# Mutating a nanobody against a bacterial UPF0033 protein

The starting design was a 119-residue nanobody that could not be placed with confidence on its target, a bacterial UPF0033 domain-containing protein. Every structure and change in binding described here was computed, and none was measured.

Target: METLDLRGLLCPLTWARTKYALSRLKPGADLLVLVDHRPAVPDIRRNAEETGNEVVSSRETDPGVWEMVLRKG

Starting nanobody: QVQLQESGGGLVQAGGSLRLSCAASGSIFRFYDMGWYRQAPGKLRELVAAIFDDGGTYYADSVKGRFTISRDNAKNTVYLQMNSLKAEDTAVYYCNAYGRRGGRLYQYWGQGTQVTVSS

Computed backbone of the complex, before any changes:
């Protein structure tokens, strides 16, 4: 599973970087994304789903830090 | 520490073209993601285009198909080719560098270059 650490980044770069990472994956592969910008979580979820990808899980692992697992569609 | 200097702005007629350059001083340019932002009076600064350390790119919908971002790592320079310019492209354009090193985020901004598109 590839990891993408986006802590310190703001929208829309959080999605821009995520979209690029997903584009390089084969269908069914997972991507772990780390963000610490609260608006990035719903932004990445919305954009991933709109582009045919799945949000497998999303959880706050530390205060202000989220881990999202995305699956390439 | 990185310093960024934009150049290539100016006055241009609608439909025209400009090429912006951003020269970076300092080490390790190739490991930063580079971006161009713009800010018109009374508006928030917005991301226009980005080019990542591995060559991937991102464009705002408002410039897609008209603007092209590129980088020359040997010259520590990033470019923004702006074609088919419109009055709405009038803004100060800022170069941005960001990268993660040793677990820390580093971010640098240039001072900006004015682009004015007349009709």
């Amino acid at each position: 599973m590839e990891t993408l650490d986006l802590r310190g980044l703001l929208c829309p770069l959080t999605w821009a970087r995520t979209k690029y990472a997903l584009s390089r994956l084969k269908p069914g592969a997972d991507l772990l994304v780390l963000v610490d910008h609260r608006p990035a979580v719903p932004d990445i979820r919305r954009n991933a789903e709109e582009t045919g990808n799945e949000v497998v899980s999303s959880r706050e692992t530390d205060p202000g830090v989220w881990e999202m697992v995305l699956r390439k569609g | 520490q990185v310093q960024l200097q934009e150049s290539g702005g100016g006055l241009v007629q609608a439909g025209g073209s400009l090429r912006l350059s951003c020269a970076a001083s300092g080490s390790i340019f190739r490991f930063y993601d580079m971006g161009w932002y713009r800010q018109a009076p009374g508006k928030l600064r917005e991301l226009v285009a980005a080019i990542f350390d591995d060559g991937g790119t991102y464009y705002a919908d408002s410039v897609k198909g008209r603007f092209t971002i590129s980088r020359d790592n040997a010259k520590n320079t990033v470019y923004l080719q702006m074609n088919s310019l419109k009055a709405e492209d009038t803004a100060v354009y800022y170069c941005n560098a960001y990268g993660r090193r040793g677990g820390r985020l580093y971010q640098y901004w240039g001072q900006g270059t004015q682009v004015t598109v007349s009709s």

Residues are numbered sequentially along each chain, without an antibody numbering scheme. Each candidate was made from the current lead, the best design up to that point, and compared with it.

## The CDR3 loop

The first candidate carried Arg100→Pro and Tyr106→Ser in CDR3, where neither original residue had a contact that could be assigned. Predicted affinity rose, and this became the current lead. The nanobody now had a defined pose, though neither new residue touched the target steadily, so any benefit may have come through the loop's shape.

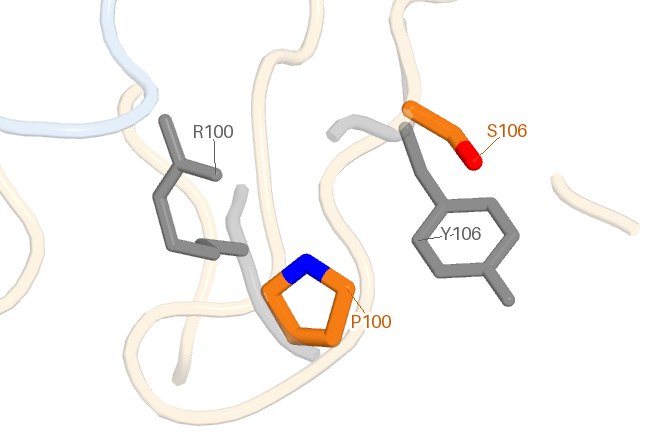
Arg100→Pro and Tyr106→Ser, with old side chains gray and new ones orange; target residues, blue in these close-ups, are too distant to appear. Here and below, any dashes link polar atoms that lie close in one sampled model; the discussion ignores those that don't recur across predictions.

Gly99→Pro and Pro100→Arg shifted the proline back by one place, altering two residues that had no stable hold on the target. The modelled interaction got weaker and the pose became uncertain. The restored arginine may have been repelled by the target's Arg17.

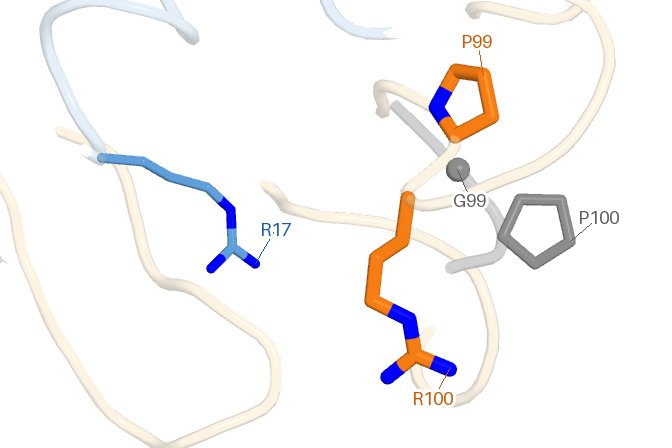
Pro100→Arg and Gly99→Pro, shown with the target's Arg17.

## CDR2 and the target's helical face

Next came Phe52→Ser, Gly56→Arg, Thr57→Val and Leu105→Met. Phe52 had rested on the target's helical Ala16, Arg17 and Tyr20, Gly56 and Thr57 had grazed its Tyr20, and Leu105 had lain against its Gly8. Predicted affinity fell sharply, leaving no reliable pose. Serine cannot cover the surface that a phenyl ring does, which was one likely cost among four changes.

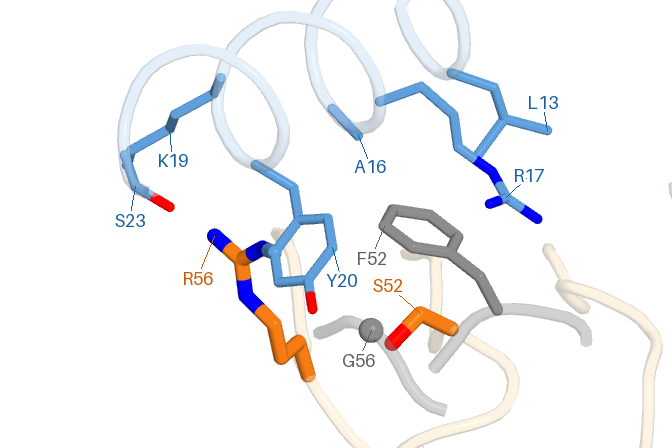
Phe52→Ser and Gly56→Arg near target residues including Ala16, Arg17 and Tyr20.

Asp53→Ser and Leu105→Glu replaced a salt-bridge partner of the target's Arg17 and the leucine against its Gly8. This candidate was inferior by the score and could not be placed reliably. Either losing the ion pair or putting a charge at a nonpolar contact could have been responsible.

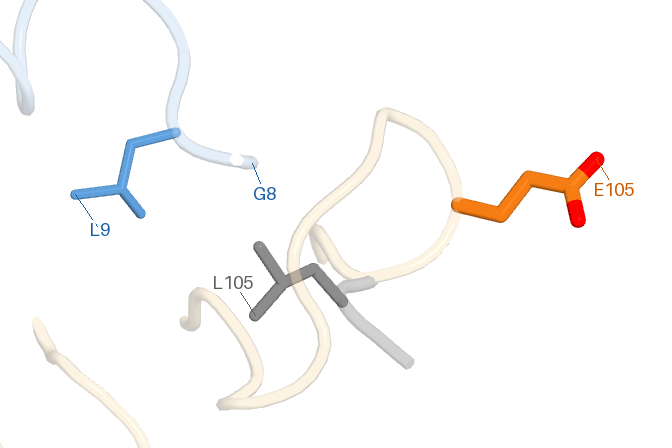
Leu105→Glu beside the target's Gly8 and Leu9.

Phe52→Tyr, Asp53→Tyr and Tyr58→Ser changed the ring on the helix, the same salt bridge, and a tyrosine lying across the target's Ala16 and Lys19. The result was predicted to bind much more weakly, with no settled orientation. It had probably surrendered packing at position 58 while crowding positions 52 and 53.

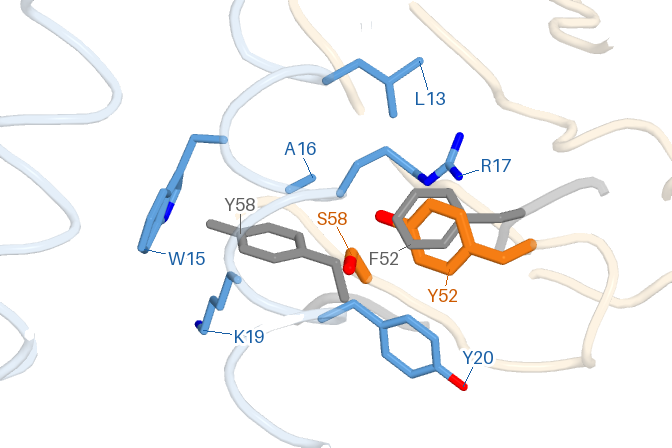
Phe52→Tyr and Tyr58→Ser with target residues including Ala16, Arg17, Lys19 and Tyr20.

## Around the target's Arg17

Asp53→Thr and Thr57→Met were combined with Gly99→Pro and Pro100→Arg. Asp53 had paired with the target's Arg17 and Thr57 had brushed its Tyr20, while the CDR3 residues had no steady partners. The modelled interaction got stronger, and all four mutations were carried forward.

Thr53 hydrogen-bonded to Arg17, Met57 still brushed Tyr20, and Pro99 just reached the target's Leu9. The nanobody's Arg100 took over from Arg101 as the like charge near Arg17, Arg104 gained packing on the target's Leu10, and Leu105 left Gly8. The same CDR3 pair had scored worse without the CDR2 mutations, so one or both of those made the difference, perhaps by letting the loops settle differently.

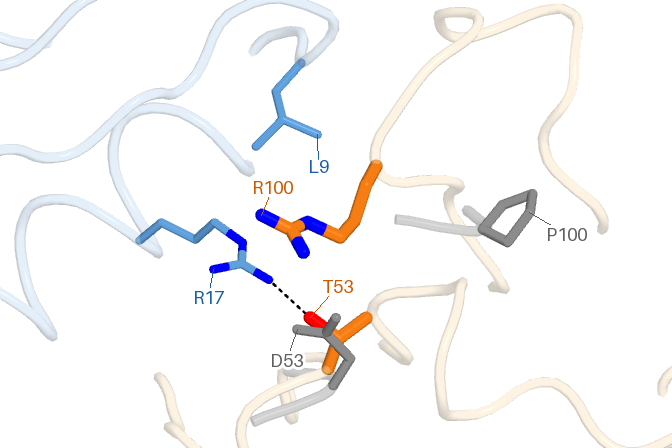
Pro100→Arg and Asp53→Thr with the target's Leu9 and Arg17.

The following candidate carried Ala50→Tyr, Tyr58→Trp, Arg100→Asp and Arg104→Tyr. On the target, the old residues had respectively skimmed Leu13, covered Ala16 and Lys19, approached Arg17 and packed against Leu10. It was far inferior by the score and lacked a dependable pose. Aspartate should suit a neighboring arginine, but the bulkier rings at 50 and 58 may not have fitted.

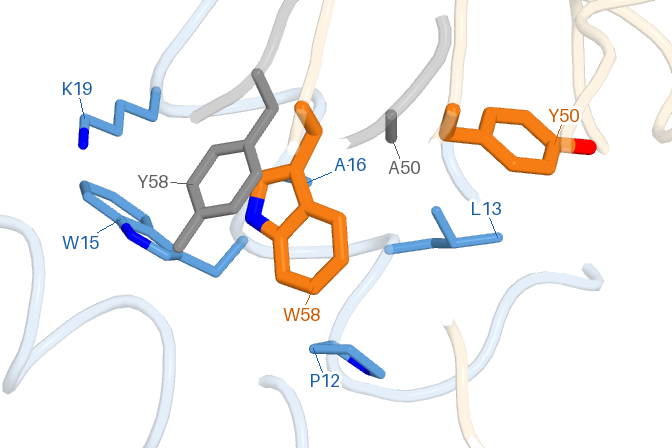
Tyr58→Trp and Ala50→Tyr near target residues including Leu13, Ala16 and Lys19.

Asp33→Asn neutralized a CDR1 residue that formed a salt bridge with the target's Arg17, and Phe52→Glu replaced the ring on the helix. Predicted affinity dropped steeply, and the placement became doubtful. An acid at 52 apparently could not make up for the combined loss of ion pair and nonpolar cover.

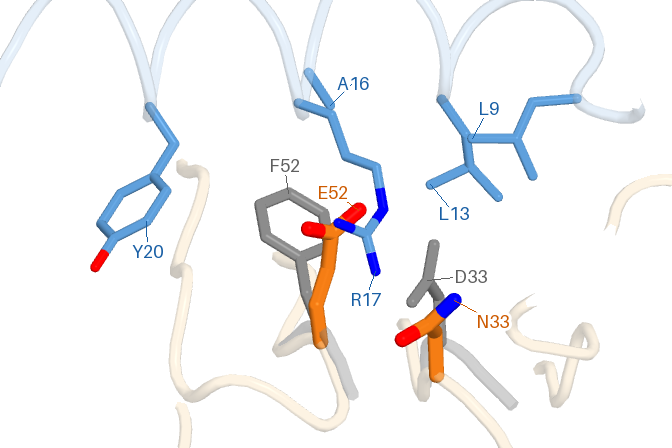
Phe52→Glu and Asp33→Asn with target residues including Ala16, Arg17 and Tyr20.

Tyr58→Asn, Arg100→Tyr and Gln107→Glu came next. Tyr58 had spanned the target's Ala16 and Lys19, Arg100 had sat near its Arg17, and Gln107 had no lasting contact. This candidate was predicted to bind more tightly and became the current lead.

Tyr100 packed against the target's Leu9 and Arg17 and hydrogen-bonded to the backbone of Asp5, in a strand. Asn58 kept only the Ala16 contact, Glu107 had no steady partner, and Arg104 came off Leu10. Exchanging a repulsive charge for a ring that both packs and hydrogen-bonds was the likeliest gain, though it was not tested alone.

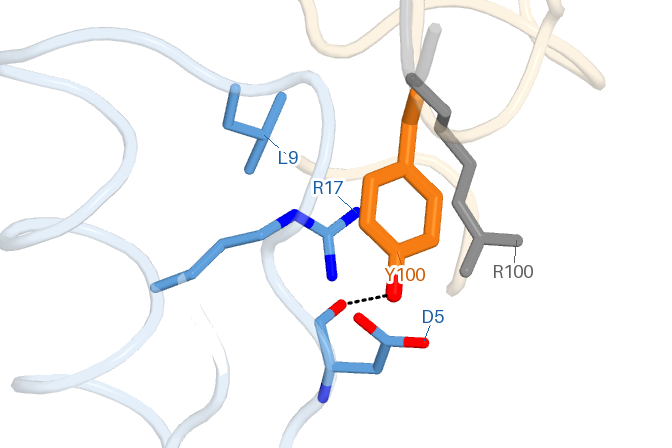
Arg100→Tyr with the target's Asp5, Leu9 and Arg17.

## The CDR2 turn and the target's Tyr20

Thr53→Asp and Asp54→Leu altered the residue hydrogen-bonded to the target's Arg17 and a neighbor that skimmed its Tyr20. The modelled interaction got much weaker, with no clear pose. Aspartate at 53 had formed a salt bridge earlier, so the contacts offered little explanation; leucine may have disturbed the turn.

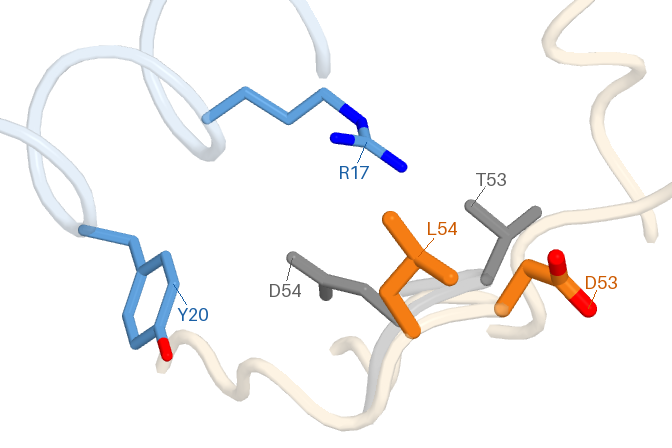
Asp54→Leu and Thr53→Asp beside the target's Arg17 and Tyr20.

With Gly56→His and Asn58→Ile, larger or more branched side chains replaced a glycine at the edge of the target's Tyr20 and an asparagine on its Ala16. Predicted affinity fell a long way, and the pose was lost. Glycine allows backbone angles that other residues resist, and this turn may have needed them.

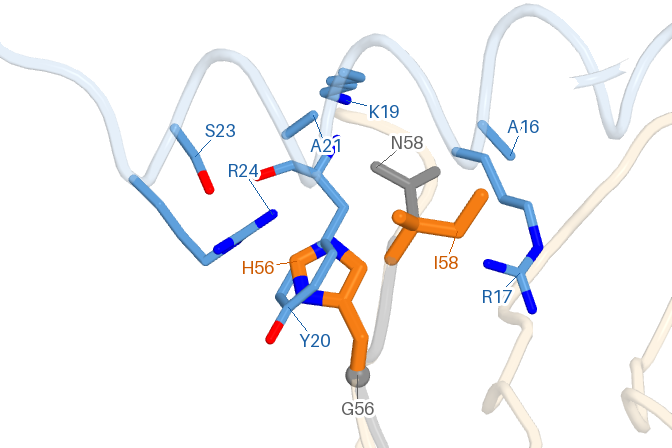
Asn58→Ile and Gly56→His near target residues including Ala16, Lys19 and Tyr20.

Gly56→Tyr changed that glycine again, alongside Tyr100→Phe in the ring that lay on the target's Leu9 and Arg17 and bonded to the Asp5 backbone. The pair was far inferior by the score and gave no trustworthy pose. Phenylalanine lacks the hydroxyl for such a bond, but the bulk at 56 could equally have been the cause.

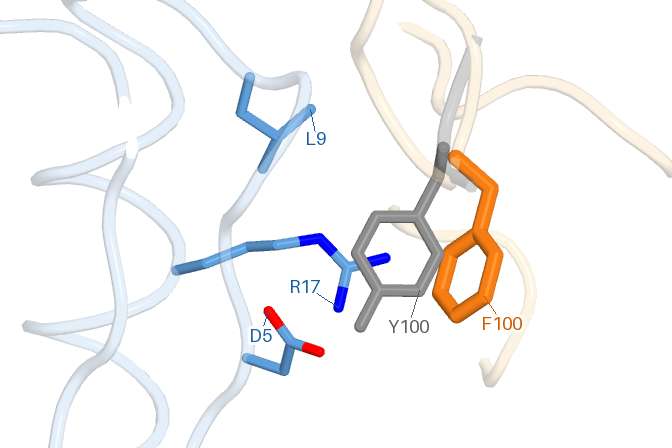
Tyr100→Phe with the target's Asp5, Leu9 and Arg17.

## CDR1 and the surrounding aromatic residues

Asp33→Thr, Thr53→Asn, Gly56→Thr and Tyr98→Val were made together. Asp33 and Thr53 had held the target's Arg17, and Gly56 had bordered its Tyr20. Tyr98 had nestled among the target's Leu9, Leu10 and Leu13 and hydrogen-bonded to the Gly8 backbone. Binding was predicted to be far weaker, and the orientation was unresolved. Valine probably left the leucine patch underfilled, while threonine at 33 could not form a salt bridge.

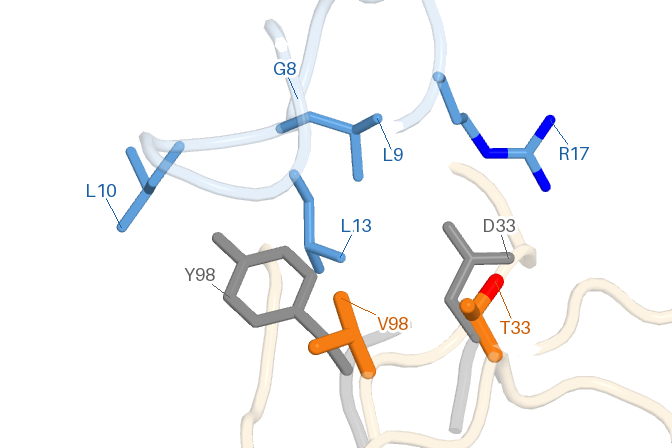
Tyr98→Val and Asp33→Thr with the target's Gly8, Leu9, Leu10, Leu13 and Arg17.

Phe52→Ile and Gly56→Asp replaced the ring across the target's Ala16, Arg17 and Tyr20 and the glycine beside Tyr20. The modelled interaction weakened greatly, and no firm pose emerged. Isoleucine is hydrophobic but has no flat face to lay on the helix, although the lost glycine may have mattered as much.

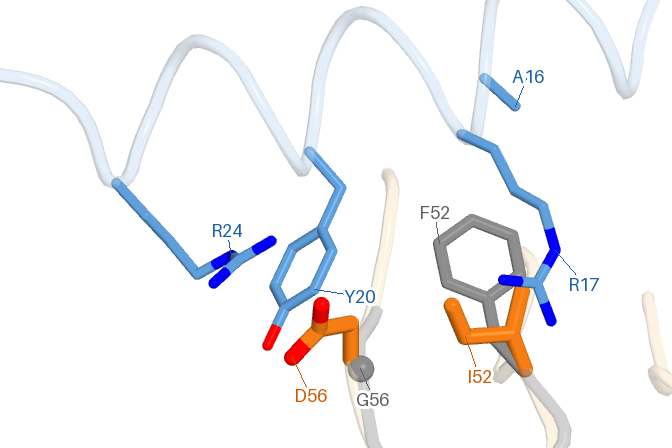
Phe52→Ile and Gly56→Asp near the target's Ala16, Arg17, Tyr20 and Arg24.

Asp33→Tyr and Met57→Ile exchanged the acid paired with the target's Arg17 and a residue in light contact with its Tyr20. A large fall in predicted affinity followed, without a credible pose. Putting a bulky neutral ring in place of the salt bridge seemed the more probable cause.

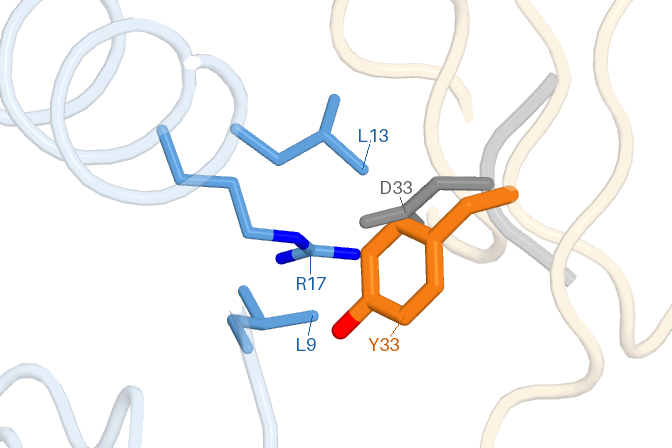
Asp33→Tyr with the target's Leu9, Leu13 and Arg17.

Asp33→Glu, Phe52→Thr, Thr53→Asp and Met57→Thr changed three residues contacting the target's Arg17 and one grazing its Tyr20. By the score this was greatly inferior, and its placement was uncertain. More negative charge near the arginine did not suffice, perhaps because the ring at 52 was gone.

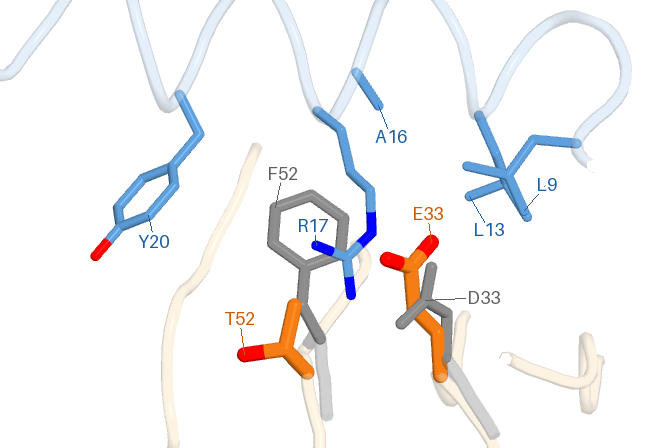
Asp33→Glu and Phe52→Thr with target residues including Ala16, Arg17 and Tyr20.

Asp33→Glu and Phe52→Tyr, both at contacts with the target's Arg17, were then joined by Tyr98→Lys and Tyr100→Pro, in the rings that lay on its leucines and bonded to its backbone. This candidate was predicted to bind much more weakly and had no assured pose. Removing both CDR3 tyrosines and putting a charge by the leucines probably undid that side of the interface.

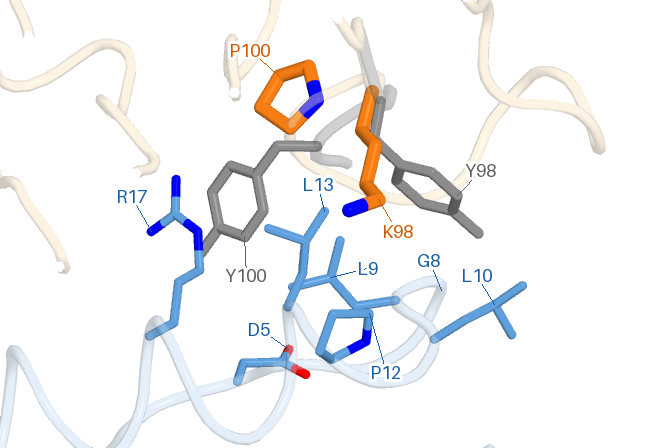
Tyr100→Pro and Tyr98→Lys near target residues including Asp5, Gly8, Leu9, Leu10 and Leu13.

## The flanks of the helix

Asn58→Tyr and Tyr59→Leu changed a residue resting on the target's Ala16 and one making a backbone hydrogen bond with its Lys19. Predicted affinity rose, and both mutations entered the current lead. Tyr58 again covered Ala16 and Lys19, while Leu59 lost the hydrogen bond and only brushed Lys19. The broader packing plausibly outweighed that loss, hinting that the earlier Tyr58→Asn had been carried by its companions.

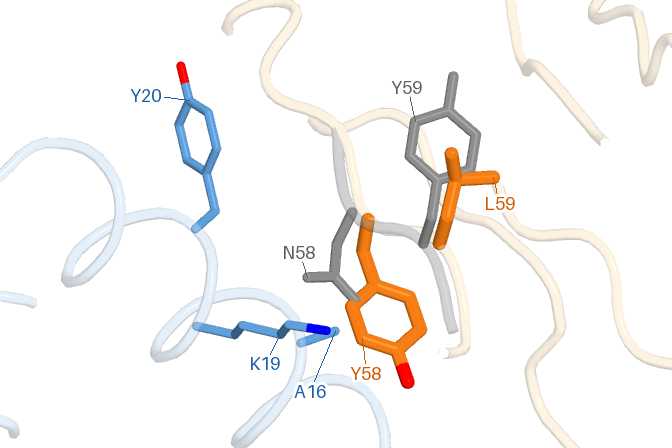
Asn58→Tyr and Tyr59→Leu with the target's Ala16, Lys19 and Tyr20.

Asp33→Glu and Gly56→Ser added slightly to the acid paired with the target's Arg17 and to the glycine near its Tyr20. The modelled interaction got far weaker, and the pose was no longer dependable. Since the charge was preserved, the salt bridge's reach, the turn's geometry or both may have had little tolerance.

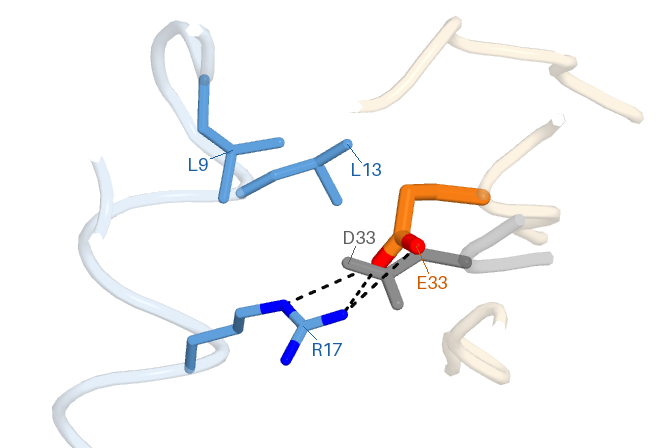
Asp33→Glu with the target's Leu9, Leu13 and Arg17.

## What the target wants from a binder

The best design was the lead that received Asn58→Tyr and Tyr59→Leu. It was far superior to the start by the score and had a confidently predicted interface. Its net mutations were Asp53→Thr, Thr57→Met, Tyr59→Leu, Gly99→Pro, Arg100→Tyr, Tyr106→Ser and Gln107→Glu.

Final nanobody: QVQLQESGGGLVQAGGSLRLSCAASGSIFRFYDMGWYRQAPGKLRELVAAIFTDGGMYLADSVKGRFTISRDNAKNTVYLQMNSLKAEDTAVYYCNAYPYRGGRLSEYWGQGTQVTVSS

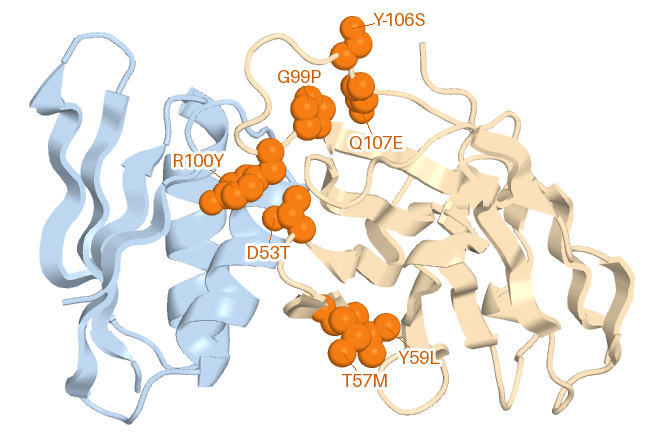
The final complex, with the target pale blue, the nanobody pale orange and side chains that differ from the start as orange spheres.

The predictions favor a binder that surrounds the target's Arg17, with a short acid at 33, a small hydrogen-bonding threonine at 53, and rings at 52 and 100. Along the helix they favor Phe52 over the target's Ala16 and Tyr20, and Tyr58 across its Ala16 and Lys19. In CDR3 they favor tyrosines, which can cover leucines while bonding to backbone: Tyr98 at the target's Gly8, Leu9, Leu10 and Leu13, and Tyr100 at its Asp5 and Leu9. The unmutated framework also took part, with Tyr37 and Leu47 against the target's Pro12 and Asp61 in a salt bridge with its Lys19.

The predictions argue against replacing Asp33, Phe52, Gly56 or Tyr98, since every candidate that did so scored far worse, even with substitutions as mild as glutamate at 33 or serine at 56. They also suggest avoiding extra bulk at 50, and preferring tyrosine at 100 to a positive charge facing Arg17. Because every candidate carried several mutations, these preferences remain inferences from combinations.